Side-chain preferences of a minibinder against a 2OG-Fe(II) oxygenase

A cysteine, set on a helix among nonpolar and aromatic neighbours, distinguished the site studied on this 2OG-Fe(II) oxygenase. Around it lay asparagines, charged residues and a short loop.

Target sequence: MTGLSHYIRTYSGALPDGFCEQVVQQFESDPSNQTRNGGSVRAGLSESSWLEMDLSDFTGFNFRNVILNCLRHYKSAYEKDCGIRPALPDAGDLAPLVVKRYDPGGADRFQPHFDSIGEVADRYLVFLWYLNGVDEGGETEFVDLDIRSRPETGKLLIFPPFWMYRHAGRPPVSGPKYILSTYTLW

Starting binder sequence: MTEESKEQLLEFMLRLWPGEKERNKDSGLTDDELIYKFAMEIFSDISVSEEDQKELIKELKERR

The predicted pose of the binder on its target:
Amino acid sequence: MTGLSHYIRTYSGALPDGFCEQVVQQFESDPSNQTRNGGSVRAGLSESSWLEMDLSDFTGFNFRNVILNCLRHYKSAYEKDCGIRPALPDAGDLAPLVVKRYDPGGADRFQPHFDSIGEVADRYLVFLWYLNGVDEGGETEFVDLDIRSRPETGKLLIFPPFWMYRHAGRPPVSGPKYILSTYTLW
Amino acid sequence: MTEESKEQLLEFMLRLWPGEKERNKDSGLTDDELIYKFAMEIFSDISVSEEDQKELIKELKERR
């Protein structure tokens, strides 16, 4: 019998460490393009806080080619590993590619949520890359399934964006957490 | 870049290569032409010296 956890997959080393470092460096070099999200800024996210940047706002490097190549490979691997037939639609276009930073020692976290709703109901897979490791805290927790994914540099987490996969970004403790995320769209 | 970083990037490219070849099977490109196109696409996003680019392309041709 196939349970919900069957469709939550991780792939260690999916991105090269050096690429992850370059994305973080680019994020840190552009503070004027960093935007605080959660709390009073966004309705429904009163218990969340993080800094973010859309990849399209990066100056110098756009990183899109490496991300798209990585995504195509691991989407195919995910479909094979999960036994998904027929294959899901090709990822021609994506939702925006967003980098997020969560700082330790404060209020930074992402409260329980799911990702395919309302105006973004066309999302059908979540792609979440951890850009750095965090020794304590910072896990992605599937709150209804009691499953956690630990931040590891270059690790990719893939899962469906629907309500049965409600999840939270737990507060990082030992250091900052950086992730890069996008969604494939119908 | 360090030798460790070059090997990690090469491993990444080798991993992705079979899919890239399959997606381009009807392109009319030779493997060498496709390898160059694929590698340069990745190097557009990752700062890699010309010397390291040549080495990585050579290794990709040999090990794919």

All structures and effects on binding described here were inferred by computation, and none was measured. Each design was made from the best so far, called the baseline, and compared with it.

Initially, the binder's first helix presented Gln8, Phe12, Arg15, Leu16 and Arg23 to the target. Asp45 on its second helix and Ile46 in the following loop completed the interface.

The first design, R15H, ranked far lower. Binder Arg15 had rested against target His73 and hydrogen-bonded to Tyr74 and the Gly13 backbone. Histidine was probably too short to span these partners, although the variant could not be placed reliably.

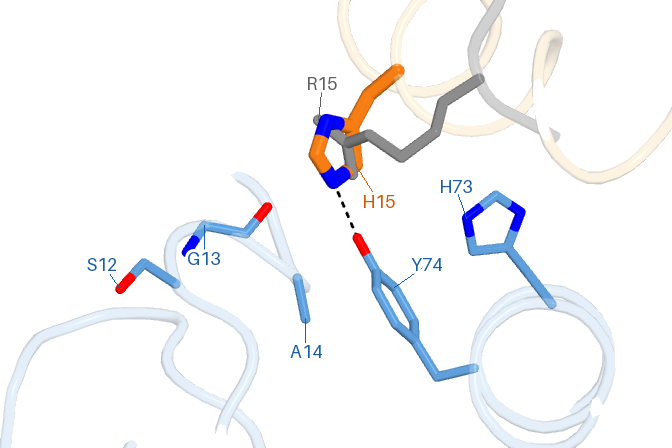
R15H near target Gly13, His73 and Tyr74, with the old side chain gray, the new one orange and target residues blue. In every panel, a dashed line is a polar contact in that particular model; the text goes by what most predictions agree on, which may be fewer bonds.

L16Y was predicted to be very harmful. Binder Leu16 had lain against target Asn69 and His73, whereas the tyrosine variant found no convincing arrangement. The ring may have been too bulky for this stretch of helix.

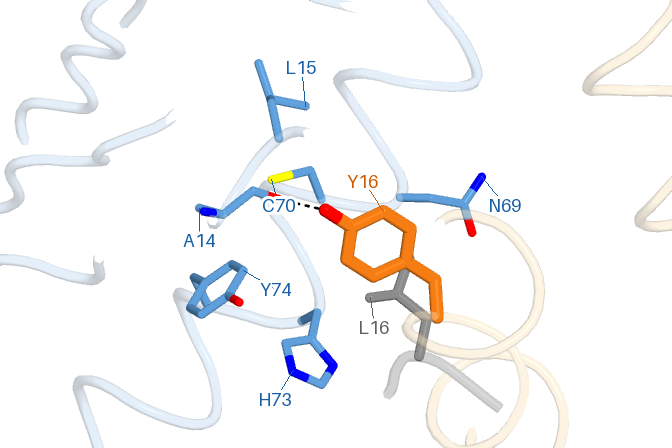
L16Y beside target Asn69, Cys70 and His73.

Together, L16I and I46L were predicted to be harmless, but were not kept. Binder Ile16 preserved the contacts with target Asn69 and His73, while Leu46 touched target Gly18 as well as Phe19. Binder Glu41 also gained a hydrogen bond to target Asn65. Aliphatic side chains of equal size appeared to serve similarly.

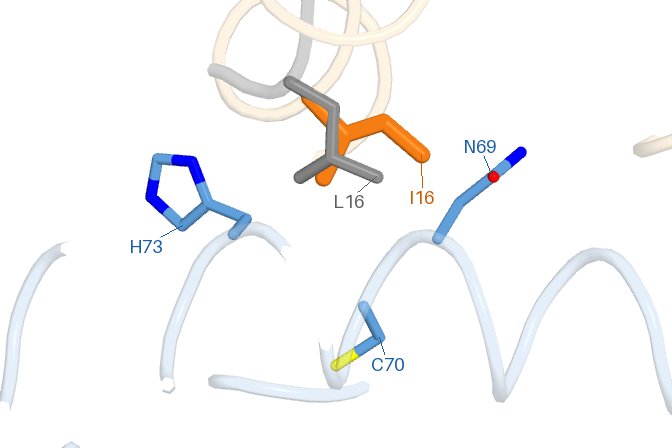
L16I with target Asn69, Cys70 and His73.

E41K, on the second helix, ranked about level and left the baseline unchanged. Glutamate had only grazed target Asn65 and Asn69, and lysine settled against Asn65. These neutral amides apparently tolerated either charge.

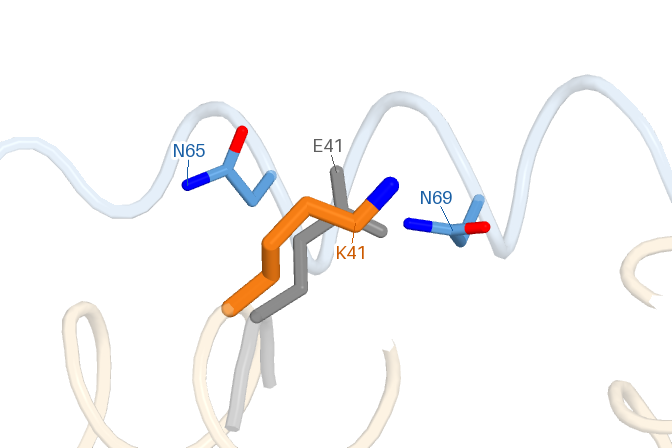
E41K near target Asn65 and Asn69.

L16S underperformed badly in silico. Serine retained contact with target Asn69 but lost His73, while binder Arg15 gained a hydrogen bond to the target's Ala14 backbone. A small polar group presumably could not replace leucine's nonpolar bulk.

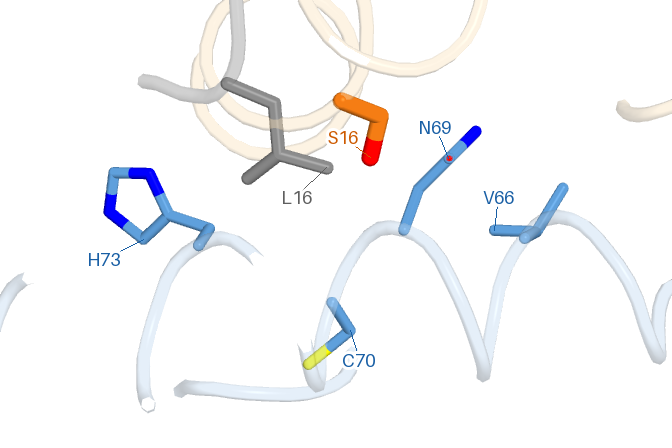
L16S among target Val66, Asn69, Cys70 and His73.

F12H was predicted to destabilize the complex severely. Binder Phe12 had nestled among target Leu15, Pro16, Val66 and Cys70, and no dependable placement emerged with histidine. A smaller, more polar ring seemed poorly suited to this hydrophobic patch.

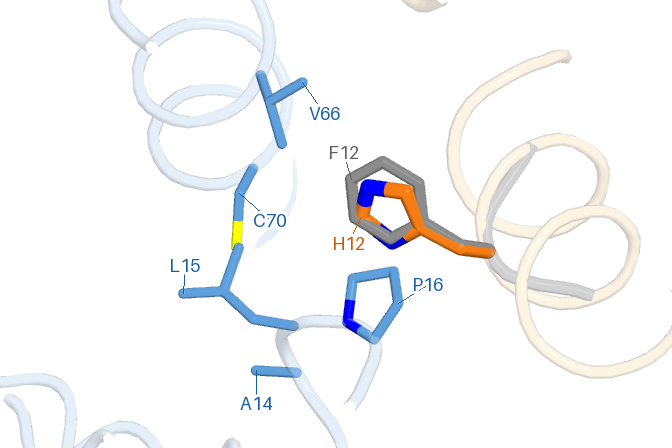
F12H laid onto the baseline pose, with target Leu15, Pro16, Val66 and Cys70.

F12R ranked far below the baseline, and its position on the target was uncertain. Arginine would have brought a charge into the patch that phenylalanine had covered, so both replacements pointed to a cost of burying polar groups there.

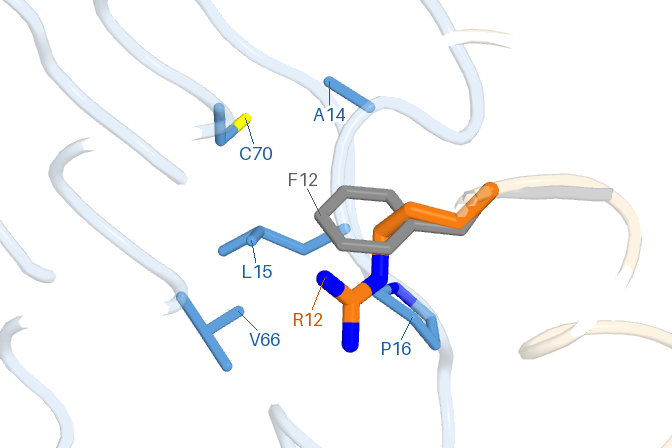
F12R superimposed on the baseline pose, beside target Leu15, Pro16, Val66 and Cys70.

With L16N, the binder ranked much lower. Leucine's contacts with target Asn69 and His73 gave way to an unresolved interface. Since asparagine is close to leucine in size, the result suggested that nonpolar character mattered as well as volume.

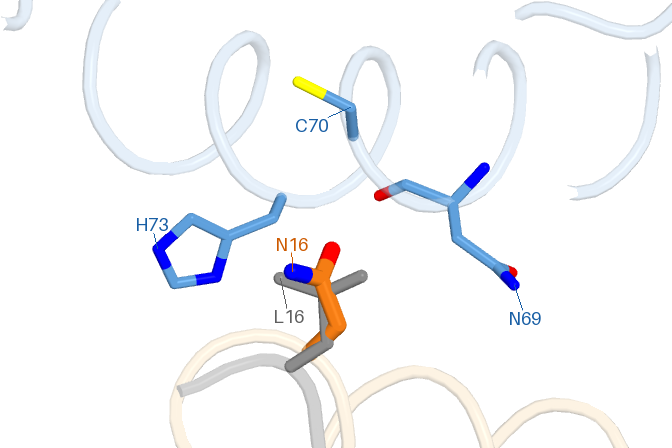
L16N facing target Asn69, Cys70 and His73.

S5R, early in the first helix, was predicted to be helpful and entered the baseline. Serine had lacked a consistent partner, whereas arginine formed salt bridges with target Asp17 and Glu21, plausibly because it had both the reach and the opposite charge. Elsewhere, binder Glu41 gained contact with target Asn62 and a hydrogen bond to Asn65, and binder Ile46 reached target Gly18.

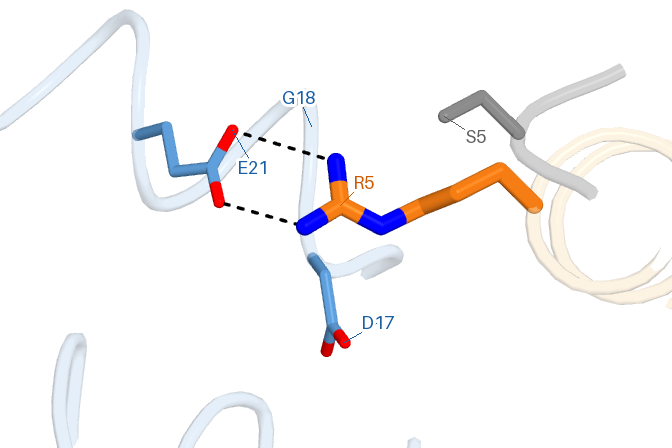
S5R near target Asp17, Gly18 and Glu21.

D45L outperformed this baseline in silico and was carried forward. Binder Asp45 had touched target Phe19 and Phe63 and hydrogen-bonded to the latter's backbone. Leucine gave up that bond, kept both rings and added Asn62 and Val66, which binder Glu41 now also touched. This largely hydrophobic surface probably accommodated a hydrocarbon more readily than a carboxylate.

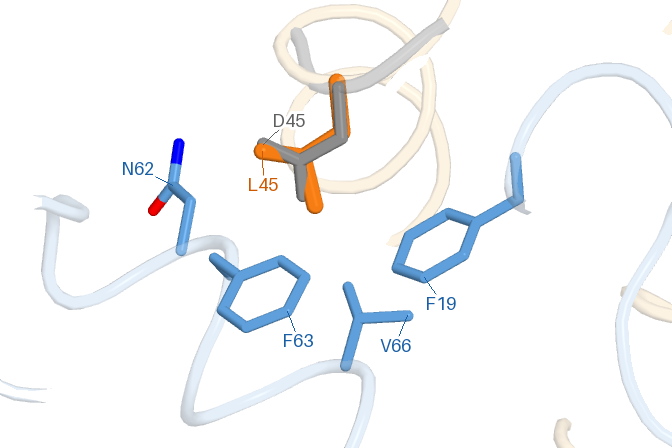
D45L among target Phe19, Asn62, Phe63 and Val66.

The loop change I46V left the ranking essentially unaltered and was not adopted. Valine met target Gly18 and Phe19 as isoleucine had, suggesting that the extra carbon contributed little.

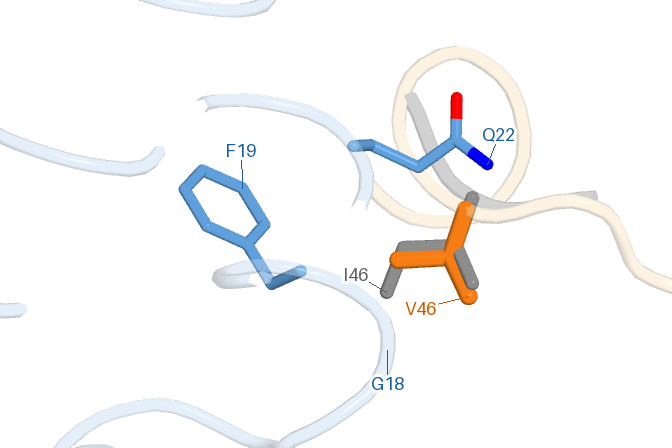
I46V beside target Gly18, Phe19 and Gln22.

R23K was predicted to be harmless, and the baseline stood. Binder Arg23 had hydrogen-bonded to target Asn69 while lying against the similarly charged Arg72. Lysine only skimmed Asn65 and Arg72, and binder Leu9 lost contact with target Pro16. Reduced repulsion may have offset these losses.

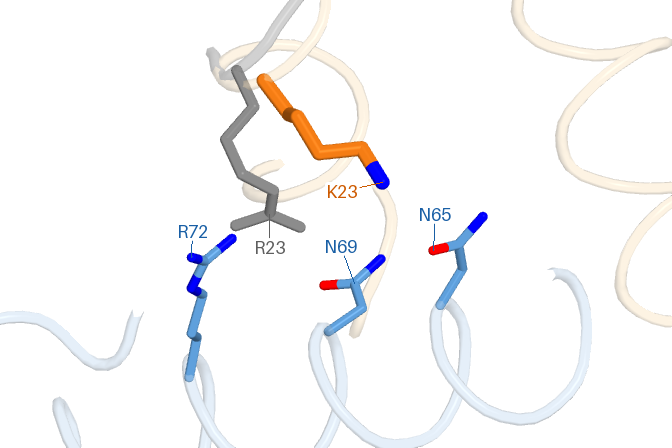
R23K with target Asn65, Asn69 and Arg72.

The second-helix pair E41A and I42T ranked lower and was discarded. Alanine kept glutamate's contact with target Asn62 but lost Val66 and the hydrogen-bonded Asn65. Binder residue 42 merely brushed target Val66 in either form, and binder Leu9 parted from target Pro16. Shortening Glu41 offered a plausible explanation, but neither change was tested alone.

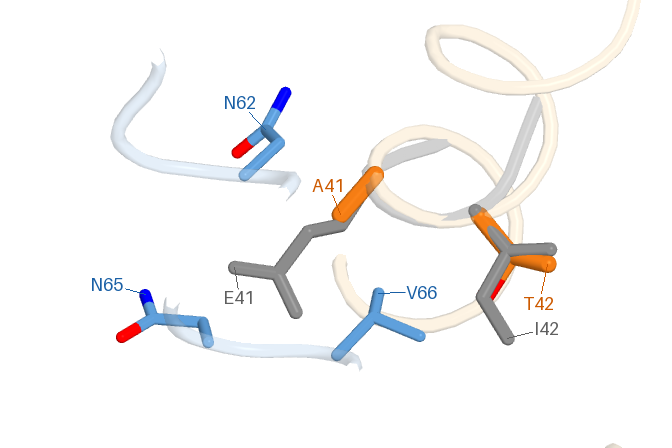
E41A and I42T near target Asn62, Asn65 and Val66.

In the first helix, E20Y and R23Q were jointly predicted to stabilize the complex, and both joined the baseline. Binder Glu20 had hydrogen-bonded to target Asn69, whereas Tyr20 made only glancing contact with Asn65 and Asn69. Binder Gln23 hydrogen-bonded to both asparagines and no longer placed a positive charge beside target Arg72. These gains may have outweighed the packing lost by binder Arg15, Leu16 and Glu41 against target Tyr74, His73 and Val66, respectively, though the share of each change remained unknown.

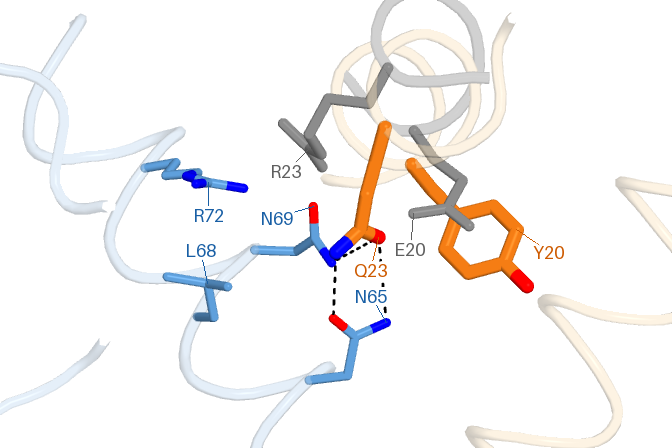
E20Y and R23Q with target Asn65, Leu68, Asn69 and Arg72.

A design combining R5K and I46V underperformed in silico and was set aside. Lysine kept the salt bridge to target Glu21, by then arginine's only partner, and valine still met target Gly18 and Phe19, so the contacts did not explain the decline. The earlier neutral result for I46V made R5K the likelier cause.

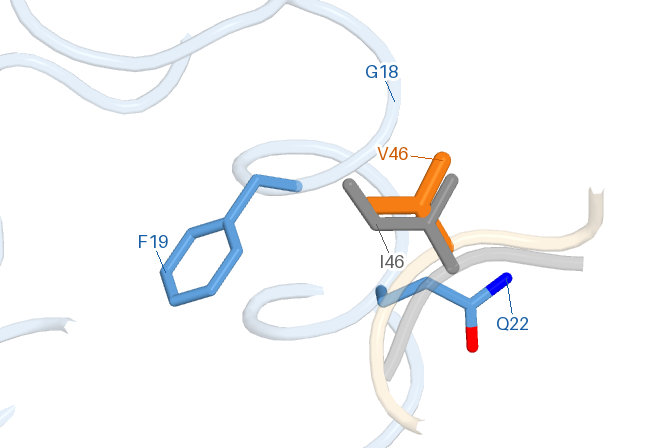
I46V facing target Gly18, Phe19 and Gln22.

L16R was predicted to be strongly harmful. Binder Leu16 had been lying against target Asn69 and Cys70, and the arginine variant yielded no trustworthy arrangement. A long, charged side chain seemed ill suited to a position where only leucine and isoleucine had been tolerated.

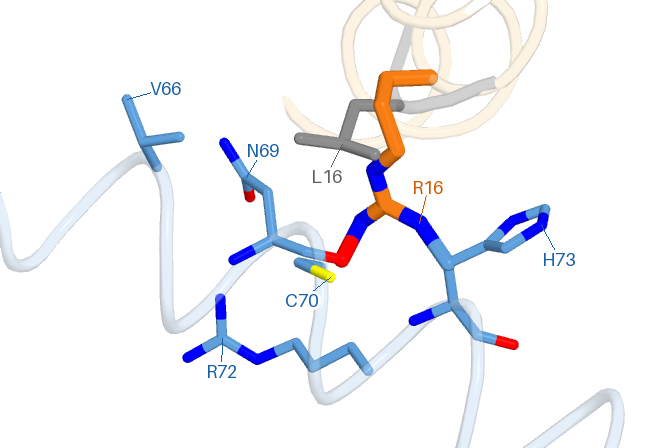
L16R among target Asn69, Cys70, Arg72 and His73.

The best design overall carried S5R, E20Y, R23Q and D45L. It ranked far higher than the starting binder, and its interface was predicted with confidence.

Final binder sequence: MTEERKEQLLEFMLRLWPGYKEQNKDSGLTDDELIYKFAMEIFSLISVSEEDQKELIKELKERR

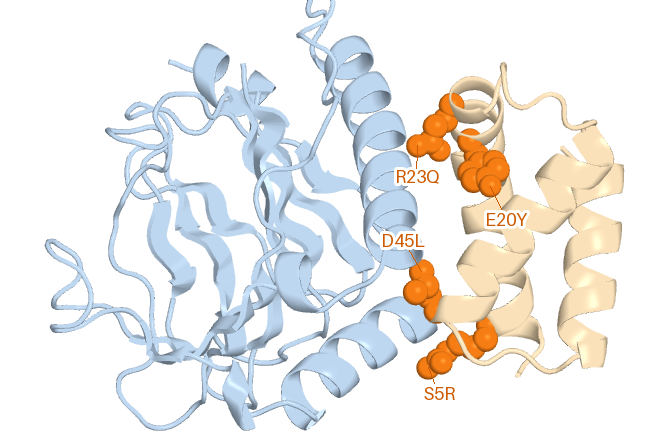
The final complex, with the target pale blue, the binder pale orange and side chains that differ from the start as orange spheres.

Taken together, the predictions favored three anchors on the binder's first helix: phenylalanine at position 12 for the hydrophobic patch around target Cys70, arginine at 15 to reach target Gly13, His73 and Tyr74, and leucine or isoleucine at 16. They also favored leucine at binder position 45, against target Phe19, Phe63 and Val66, while position 46 accepted several branched aliphatic residues.

Around this core, the preferred binder offered Arg5 to target Glu21, neutral Gln23 (tested only with Tyr20) to target Asn65 and Asn69, and a long polar side chain at 41 to target Asn65. Binder Gln8 and Ser44 hydrogen-bonded to target Asp17 and Asn62, respectively, but were never varied. The predictions argued against lysine at binder position 5, at least alongside Val46, and against pairing Ala41 with Thr42. Most strongly, they disfavored polar or charged residues at 12 and 16, tyrosine at 16, and histidine in place of Arg15.